# Substitutions in a minibinder designed against a Pseudoalteromonas IraD/Gp25-like protein

The target was an IraD/Gp25-like domain-containing protein from Pseudoalteromonas, possibly represented here by a single domain.

Target sequence: MALYSDINQRDMFSNHLVTDEESVQQALFNLFNTNKGERIFHPEYGLDIEHLLFELMDDEVAFDLRNRIHAAIINFEPRVQIKQLNVDMDHDNYTYPVTLLYSIKGLSDRTFTFTDSLTTKTN

Starting 76-residue minibinder: MFKKITTKDKKKFKKLKKKVKKIAEYVDEYSDDDGTVEYFLAKDKNGKRKIYYLTERYDDDDDDDDDRIYSLYYQD

Structure prediction before any mutation:
């Protein structure tokens, strides 16, 4: 009896953690792929970055992108505790690679990774 | 859409930060070699979240320069 209970508890915990991480990953994906105004009932939802992608690629734009992405995550995905957020410049491919290392508040100290690339509009 | 107030005057920046702290709660910060940012959260009268963030950025070409660019970002 105790062995089956332990297995069930571990299985349930494992499924819960995977479901929570998958849910957060999907929410981050939706946030990065939704422009402000696209959701009729939530026009503020999304990243406030589209205008920056029309500027020439440089360090100041990358810094501004990072800070705006950080703000959007605070506002729209409060389950995320940001551990590291990098916005790099890829001049050869005309993208800003984004790397987010995060944990999920209230679950554990485990680190998860979300990545995306923001394509410039000036090219 | 975020609006921005930018200054090189550290005293003006400290005054802006004090104003933000009166209406919003510190929630996060981030620092790297390019600068620092502090995030504050408030709720408006309808319960909608409002984010304020303040940045401190070194001049791009001179990491040893004491000149810094300070900004407050806010939403209407």
């Amino acid at each position: 009896m105790a062995l089956y209970s332990d297995i069930n508890q571990r299985d349930m915990f494992s499924n819960h953690l995977v479901t929570d991480e998958e849910s957060v990953q999907q929410a981050l994906f939706n946030l990065f792929n939704t422009n402000k105004g696209e959701r009729i009932f939530h026009p503020e939802y999304g990243l406030d970055i589209e205008h920056l992608l029309f500027e020439l690629m440089d360090d100041e734009v990358a810094f501004d992108l990072r800070n705006r992405i950080h703000a959007a995550i605070i506002n729209f995905e409060p389950r995320v505790q940001i551990k590291q957020l990098n916005v790099d410049m890829d001049h050869d491919n005309y993208t800003y690679p984004v790397t987010l290392l995060y944990s999920i508040k209230g679950l554990s100290d485990r680190t998860f990774t979300f990545t995306d690339s923001l394509t410039t509009k000036t090219n | 859409m975020f609006k921005k107030i930018t200054t090189k005057d550290k005293k003006k920046f400290k005054k802006l930060k004090k104003k933000v702290k009166k209406i919003a709660e510190y929630v996060d910060e981030y620092s790297d070699d390019d600068g620092t940012v502090e995030y504050f959260l408030a709720k408006d009268k309808n319960g909608k979240r409002k984010i304020y963030y303040l940045t401190e950025r070194y001049d791009d070409d001179d990491d040893d320069d004491d000149d810094r660019i300070y900004s407050l970002y806010y939403q209407d």

The site centered on a helical stretch of the target from E60 to N75, including F63, R66, N67, H70, A71 and I74, with loop and strand residues nearby. The starting binder faced it mainly with its second, third and fourth strands. All structures, and the effect of every sequence change, were inferred by computation rather than measured. Substitutions were made only in the binder, and each variant was built from and compared with the current lead, initially the starting design.

## Y39F, I51A and D60Y

With Y39F, I51A and D60Y, binding was expected to fall sharply. The variant could not be placed reliably on the target. Binder Y39 had lain against target H70, A71 and I74 while hydrogen-bonding to the N67 backbone, and binder I51 had covered target I74 and N75. Losing the hydroxyl or shrinking the isoleucine could have mattered, as could replacing binder loop residue D60, near target D59.

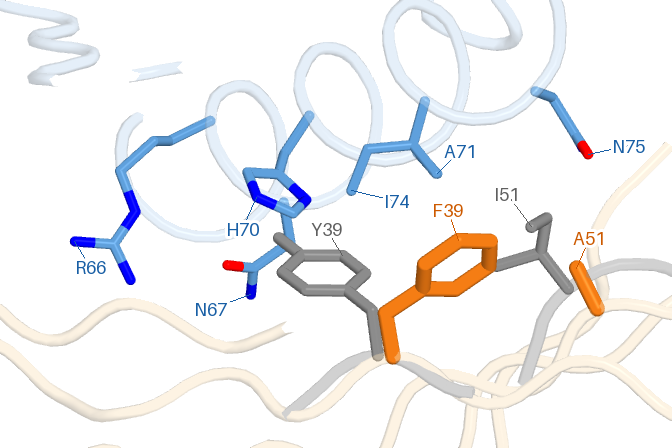
Y39F and I51A near target N67, H70, A71, I74 and N75, with old side chains gray, new ones orange and target residues blue. Throughout, dashed lines are the polar contacts of just the one model drawn; only those that persist from model to model count as bonds in the text.

## M1S and T36K

Applied to the current lead, M1S and T36K favored predicted binding, and both were retained. Before and after, binder position 1 only grazed target K36 and D48, and binder position 36, on the third strand, only grazed target F63. Binder R49 gained packing against target P78, but the substituted residues' own contacts did not explain the improvement.

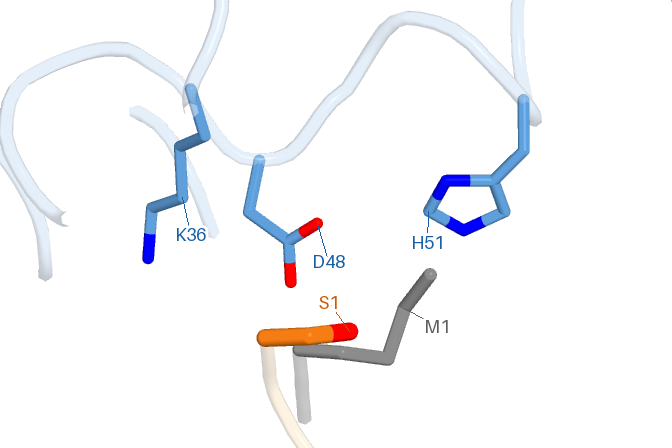
M1S beside target K36, D48 and H51.

## D32M, G35F and R49L

Carrying D32M, G35F and R49L, the binder was predicted to attach far less firmly. Binder F35 gained packing on target F63, while M32 had no stable partner. On the fourth strand, L49 still met target N75 but missed P78, which the longer arginine had reached, and binder R57 lost target E60. These losses may have outweighed the new aromatic contact.

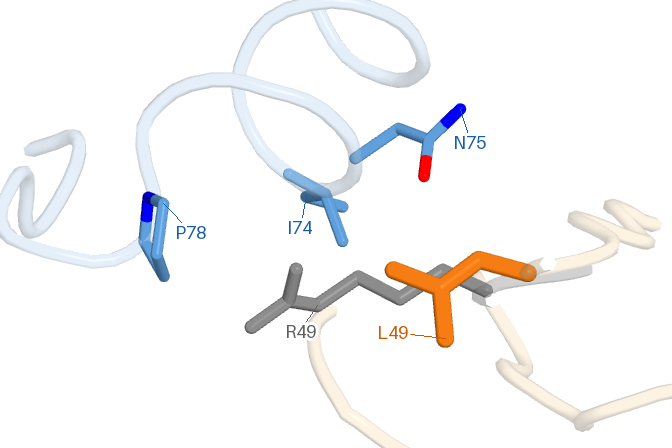
R49L beside target I74, N75 and P78.

## Y30N and R49M

Next to the current lead, the Y30N and R49M variant bound much worse in the prediction. No dependable binding arrangement emerged. Binder Y30, on the second strand, had rested on target F63 and R66, and asparagine offered far less surface for this. Methionine kept much of the length of binder R49 but lacked its charged tip. Either change may have contributed.

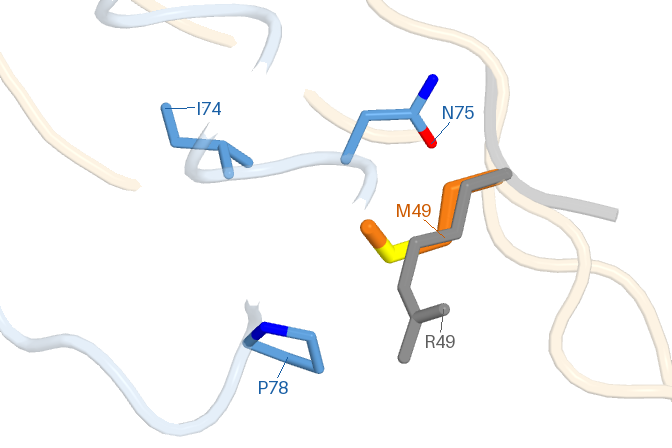
R49M near target I74, N75 and P78, with the variant superposed on the earlier design's pose.

## S1L and D28N

With S1L and D28N, modelled binding suffered heavily. The binder's placement became uncertain. Its S1 had been peripheral, whereas D28, on the second strand, had hydrogen-bonded to target H70. Asparagine has a similar shape but is neutral and a weaker acceptor, so the carboxylate may have mattered, although an effect of the leucine could not be excluded.

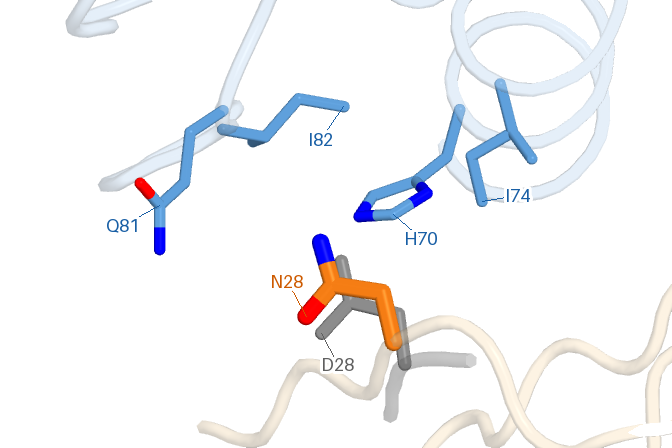
D28N near target H70, I74, Q81 and I82.

## S1Y and R57H

For S1Y and R57H, the model anticipated a steep drop in binding. Binder Y1 gained packing on target K36. On the fourth strand, H57 kept target F63 but lost E60, and binder R49 lost target P78. Histidine, shorter than arginine and mostly neutral, was plausibly a poorer match for this acidic end of the helix, though it was not tested alone.

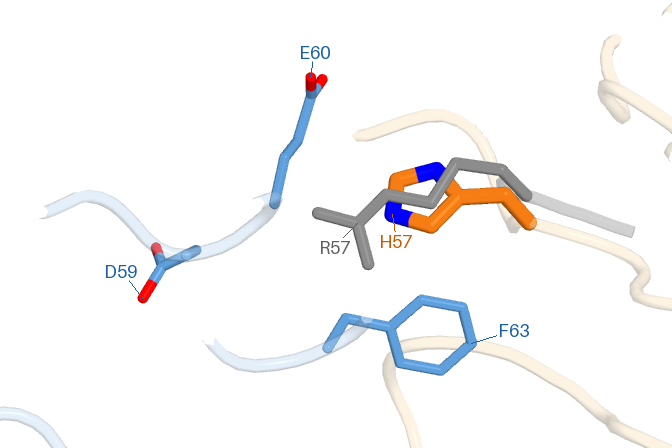
R57H beside target D59, E60 and F63.

## V27R and Y30R

Introducing V27R and Y30R strongly disfavored predicted binding. The complex had no credible arrangement. Both second-strand residues had supplied packing, binder V27 against target I74 and binder Y30 against target F63 and R66. The arginines would have brought charge to a hydrophobic contact and close to the target's own R66, either of which might be unfavorable.

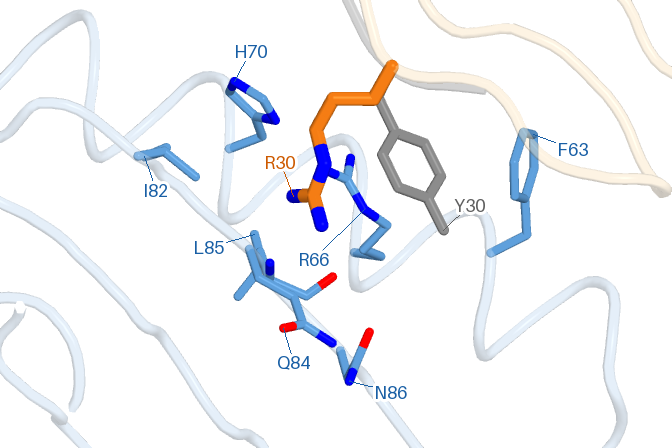
Y30R near target F63, R66, H70 and L85, with the variant superposed on the earlier design's pose.

## V37H and Y53K

A binder bearing V37H and Y53K was expected to attach less firmly. It adopted a different pose, in which neither new residue held a lasting contact. Binder V37 had lain against target F63 and N67, and binder Y53 against target N67 and A71. More polar replacements on these neighboring strands probably fitted the middle of the helix less well.

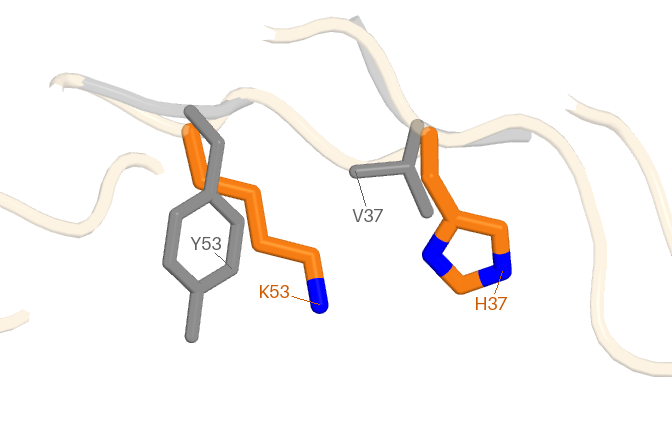
Y53K and V37H, with the old binder superposed on the new pose and no target residue near enough to draw.

## D32E and Q75M

The D32E and Q75M variant was predicted to bind far worse than the current lead. Binder D32 had only brushed target F63, whereas the longer E32 formed a salt bridge with target R66. Near the binder's C-terminus, position 75 exchanged marginal contact with target K36 and N75 for marginal contact with R68. The whole pose had changed, however, so the salt bridge was no simple addition to the existing interface.

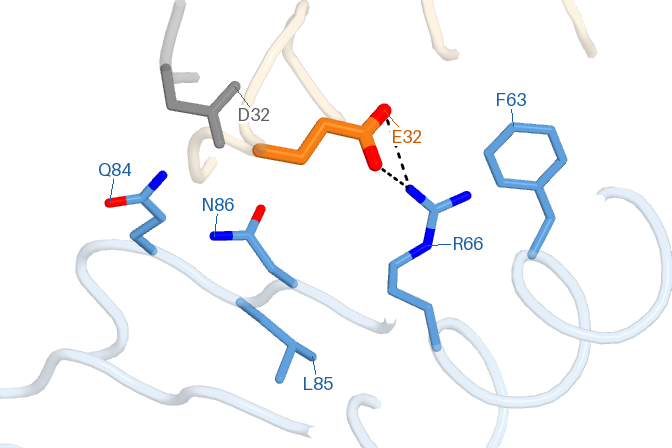
D32E near target F63, R66 and Q84, with the old binder superposed on the new pose.

## Y39W, Y53D and R57H

Under Y39W, Y53D and R57H, computed binding deteriorated greatly. Binder W39 still covered target H70, A71 and I74, but lacked the tyrosine's hydrogen bonds to R66 and the N67 backbone. Binder D53 traded packing on target N67 and A71 for a salt bridge with R68, and H57 kept target E60 and F63 while hydrogen-bonding to D64. Binder F2, V37 and R49 lost target A71, F63 and P78, respectively. The new polar contacts apparently could not offset the disturbed packing.

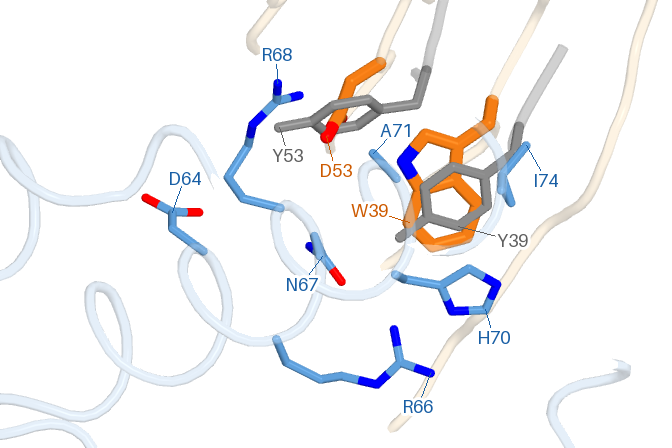
Y39W and Y53D among target D64, R66, N67, R68, H70, A71 and I74.

## Y30L and R49Q

For Y30L and R49Q, binding was expected to fall. Binder L30 kept target R66 and met H70 in place of F63. Binder Q49 hydrogen-bonded to target N75, including its backbone, but did not reach P78. Elsewhere, binder D32 paired with target R66 and T55 met target F63, while Y39 lost its hydrogen bond to R66. The shorter replacements may have covered the site less effectively despite these gains.

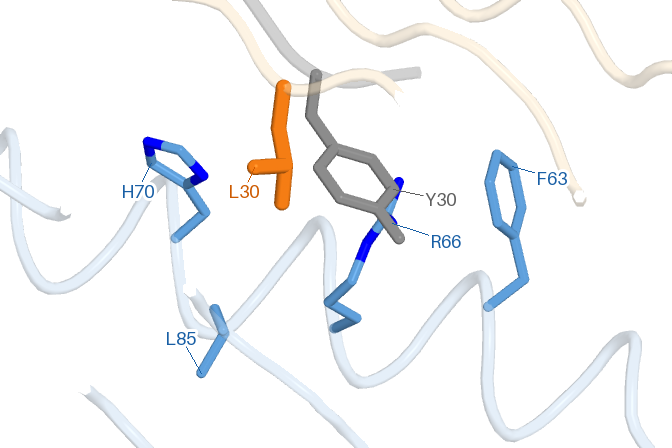
Y30L beside target F63, R66, H70 and L85.

## V37Y and R57Y

Together, V37Y and R57Y weighed heavily against predicted binding. No trustworthy pose was obtained. A tyrosine may have been too bulky where binder V37 had fitted against target F63 and N67, while the other substitution removed a positive charge beside target E60. The two effects could not be separated.

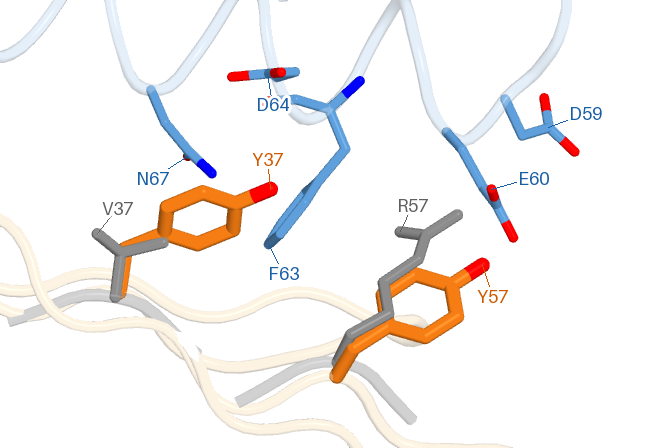
V37Y and R57Y near target D59, E60, F63, D64 and N67, with the variant superposed on the earlier design's pose.

## D34E, Y39F and D60K

With D34E, Y39F and D60K, the binder was predicted to attach more firmly, and this variant became the current lead. Binder F39 gave up the tyrosine's hydrogen bonds but packed against target N67, H70, A71 and I74. In the binder's loops, K60 formed a salt bridge with target D59, while E34 brought a like charge near that residue. Binder Y30 gained contacts with target Q84 and L85, F2 exchanged target D48 and A71 for R68, and V37 lost target F63.

Charge complementarity at K60 may have helped, but no substitution was isolated. The hydroxyl at binder position 39 was evidently dispensable here, suggesting that I51A or D60Y had contributed to the first variant's decline.

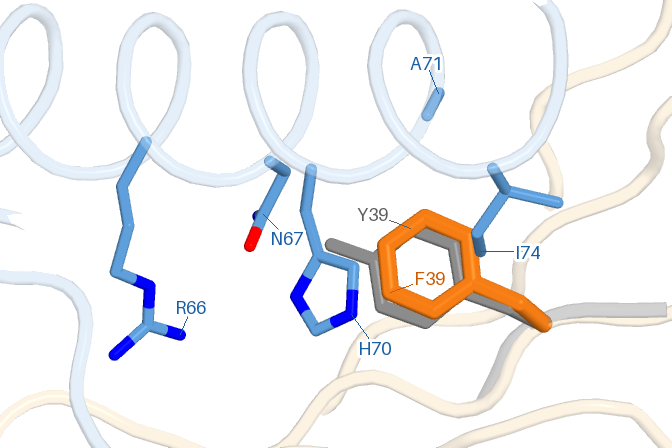
Y39F beside target R66, N67, H70, A71 and I74.

## Y30R, E34R and I51L

Relative to the current lead, the Y30R, E34R and I51L variant bound far worse in the model. The pose shifted, and none of the new residues kept a stable target contact. Binder Y30 had engaged target R66, H70, Q84 and L85, and binder I51 had covered target A71, I74 and N75. Binder F39, R57 and Y73 also lost contacts. Disrupted packing probably outweighed any benefit of removing binder E34 from beside target D59.

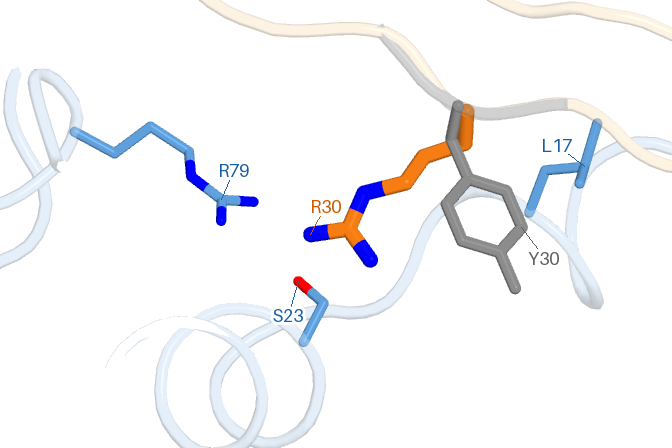
Y30R with target L17, S23 and R79, with the old binder superposed on the new pose.

## F40Y and D66N

With F40Y and D66N, predicted binding was essentially unaffected, and the current lead was kept. Neither binder position, 40 on the third strand or 66 in a loop, engaged the target consistently before or after, which was in keeping with the neutral result.

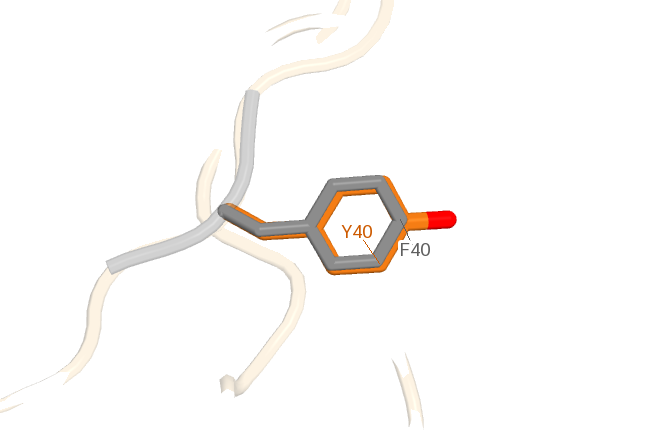
F40Y, with no target residue near enough to draw.

## D32G and D76N

For D32G and D76N, binding was expected to rise, and both were retained. Glycine removed the salt bridge that binder D32 made with target R66 in the current lead, and the binder's terminal residue stayed clear of the target. Binder Y30 left target Q84 and L85 and returned to F63, F2 regained target A71, and D28 added packing on target H70. Glycine may have let the second strand settle against the helix, although the two substitutions were not separated.

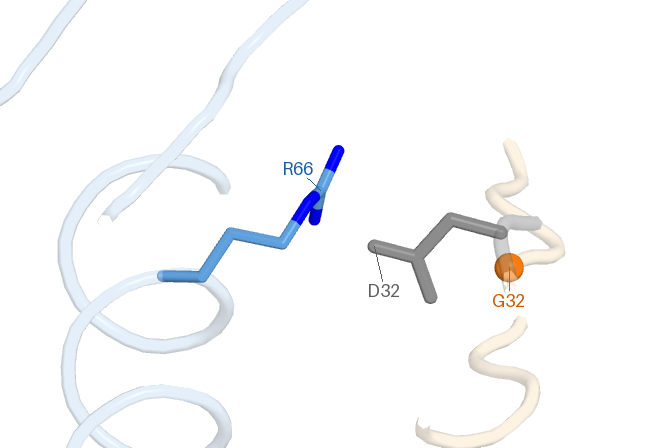
D32G near target R66.

## The final design and what the target favored

The best design carried M1S, D32G, D34E, T36K, Y39F, D60K and D76N. It was predicted to bind far better than the starting design, with a confidently modelled interface.

Final sequence: SFKKITTKDKKKFKKLKKKVKKIAEYVDEYSGDEGKVEFFLAKDKNGKRKIYYLTERYDKDDDDDDDRIYSLYYQN

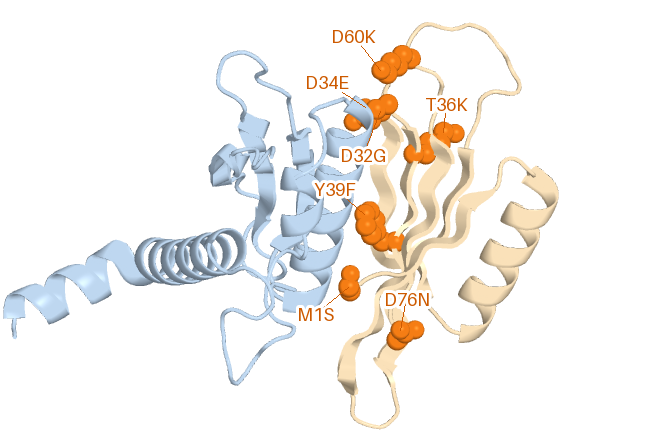
The final complex, with the target pale blue, the binder pale orange and side chains differing from the start as orange spheres.

The predictions favored a largely hydrophobic sheet face laid along the target helix. At its center, phenylalanine at binder position 39 covered target N67, H70, A71 and I74. Compact, branched binder residues surrounded it: V27 and I51 at target I74, and V37 at target N67. Aromatic residues extended the surface, with binder Y30 on target F63 and R66, Y53 on target N67 and A71, and F2 on target R68 and A71.

At the edges, the predictions favored a carboxylate at binder position 28 for target H70, and long basic side chains at either end: binder R49 reaching target N75 and P78, and R57 pairing with target E60 beside F63. Binder K60 suited the nearby acidic patch, although its salt bridge did not persist in the final model.

Because substitutions were always combined, these preferences remained inferences. The predictions argued against shortening those arginines, replacing Y30 or Y53 with smaller or charged residues, altering the branched packing residues, and giving up packing or the established pose for a new salt bridge.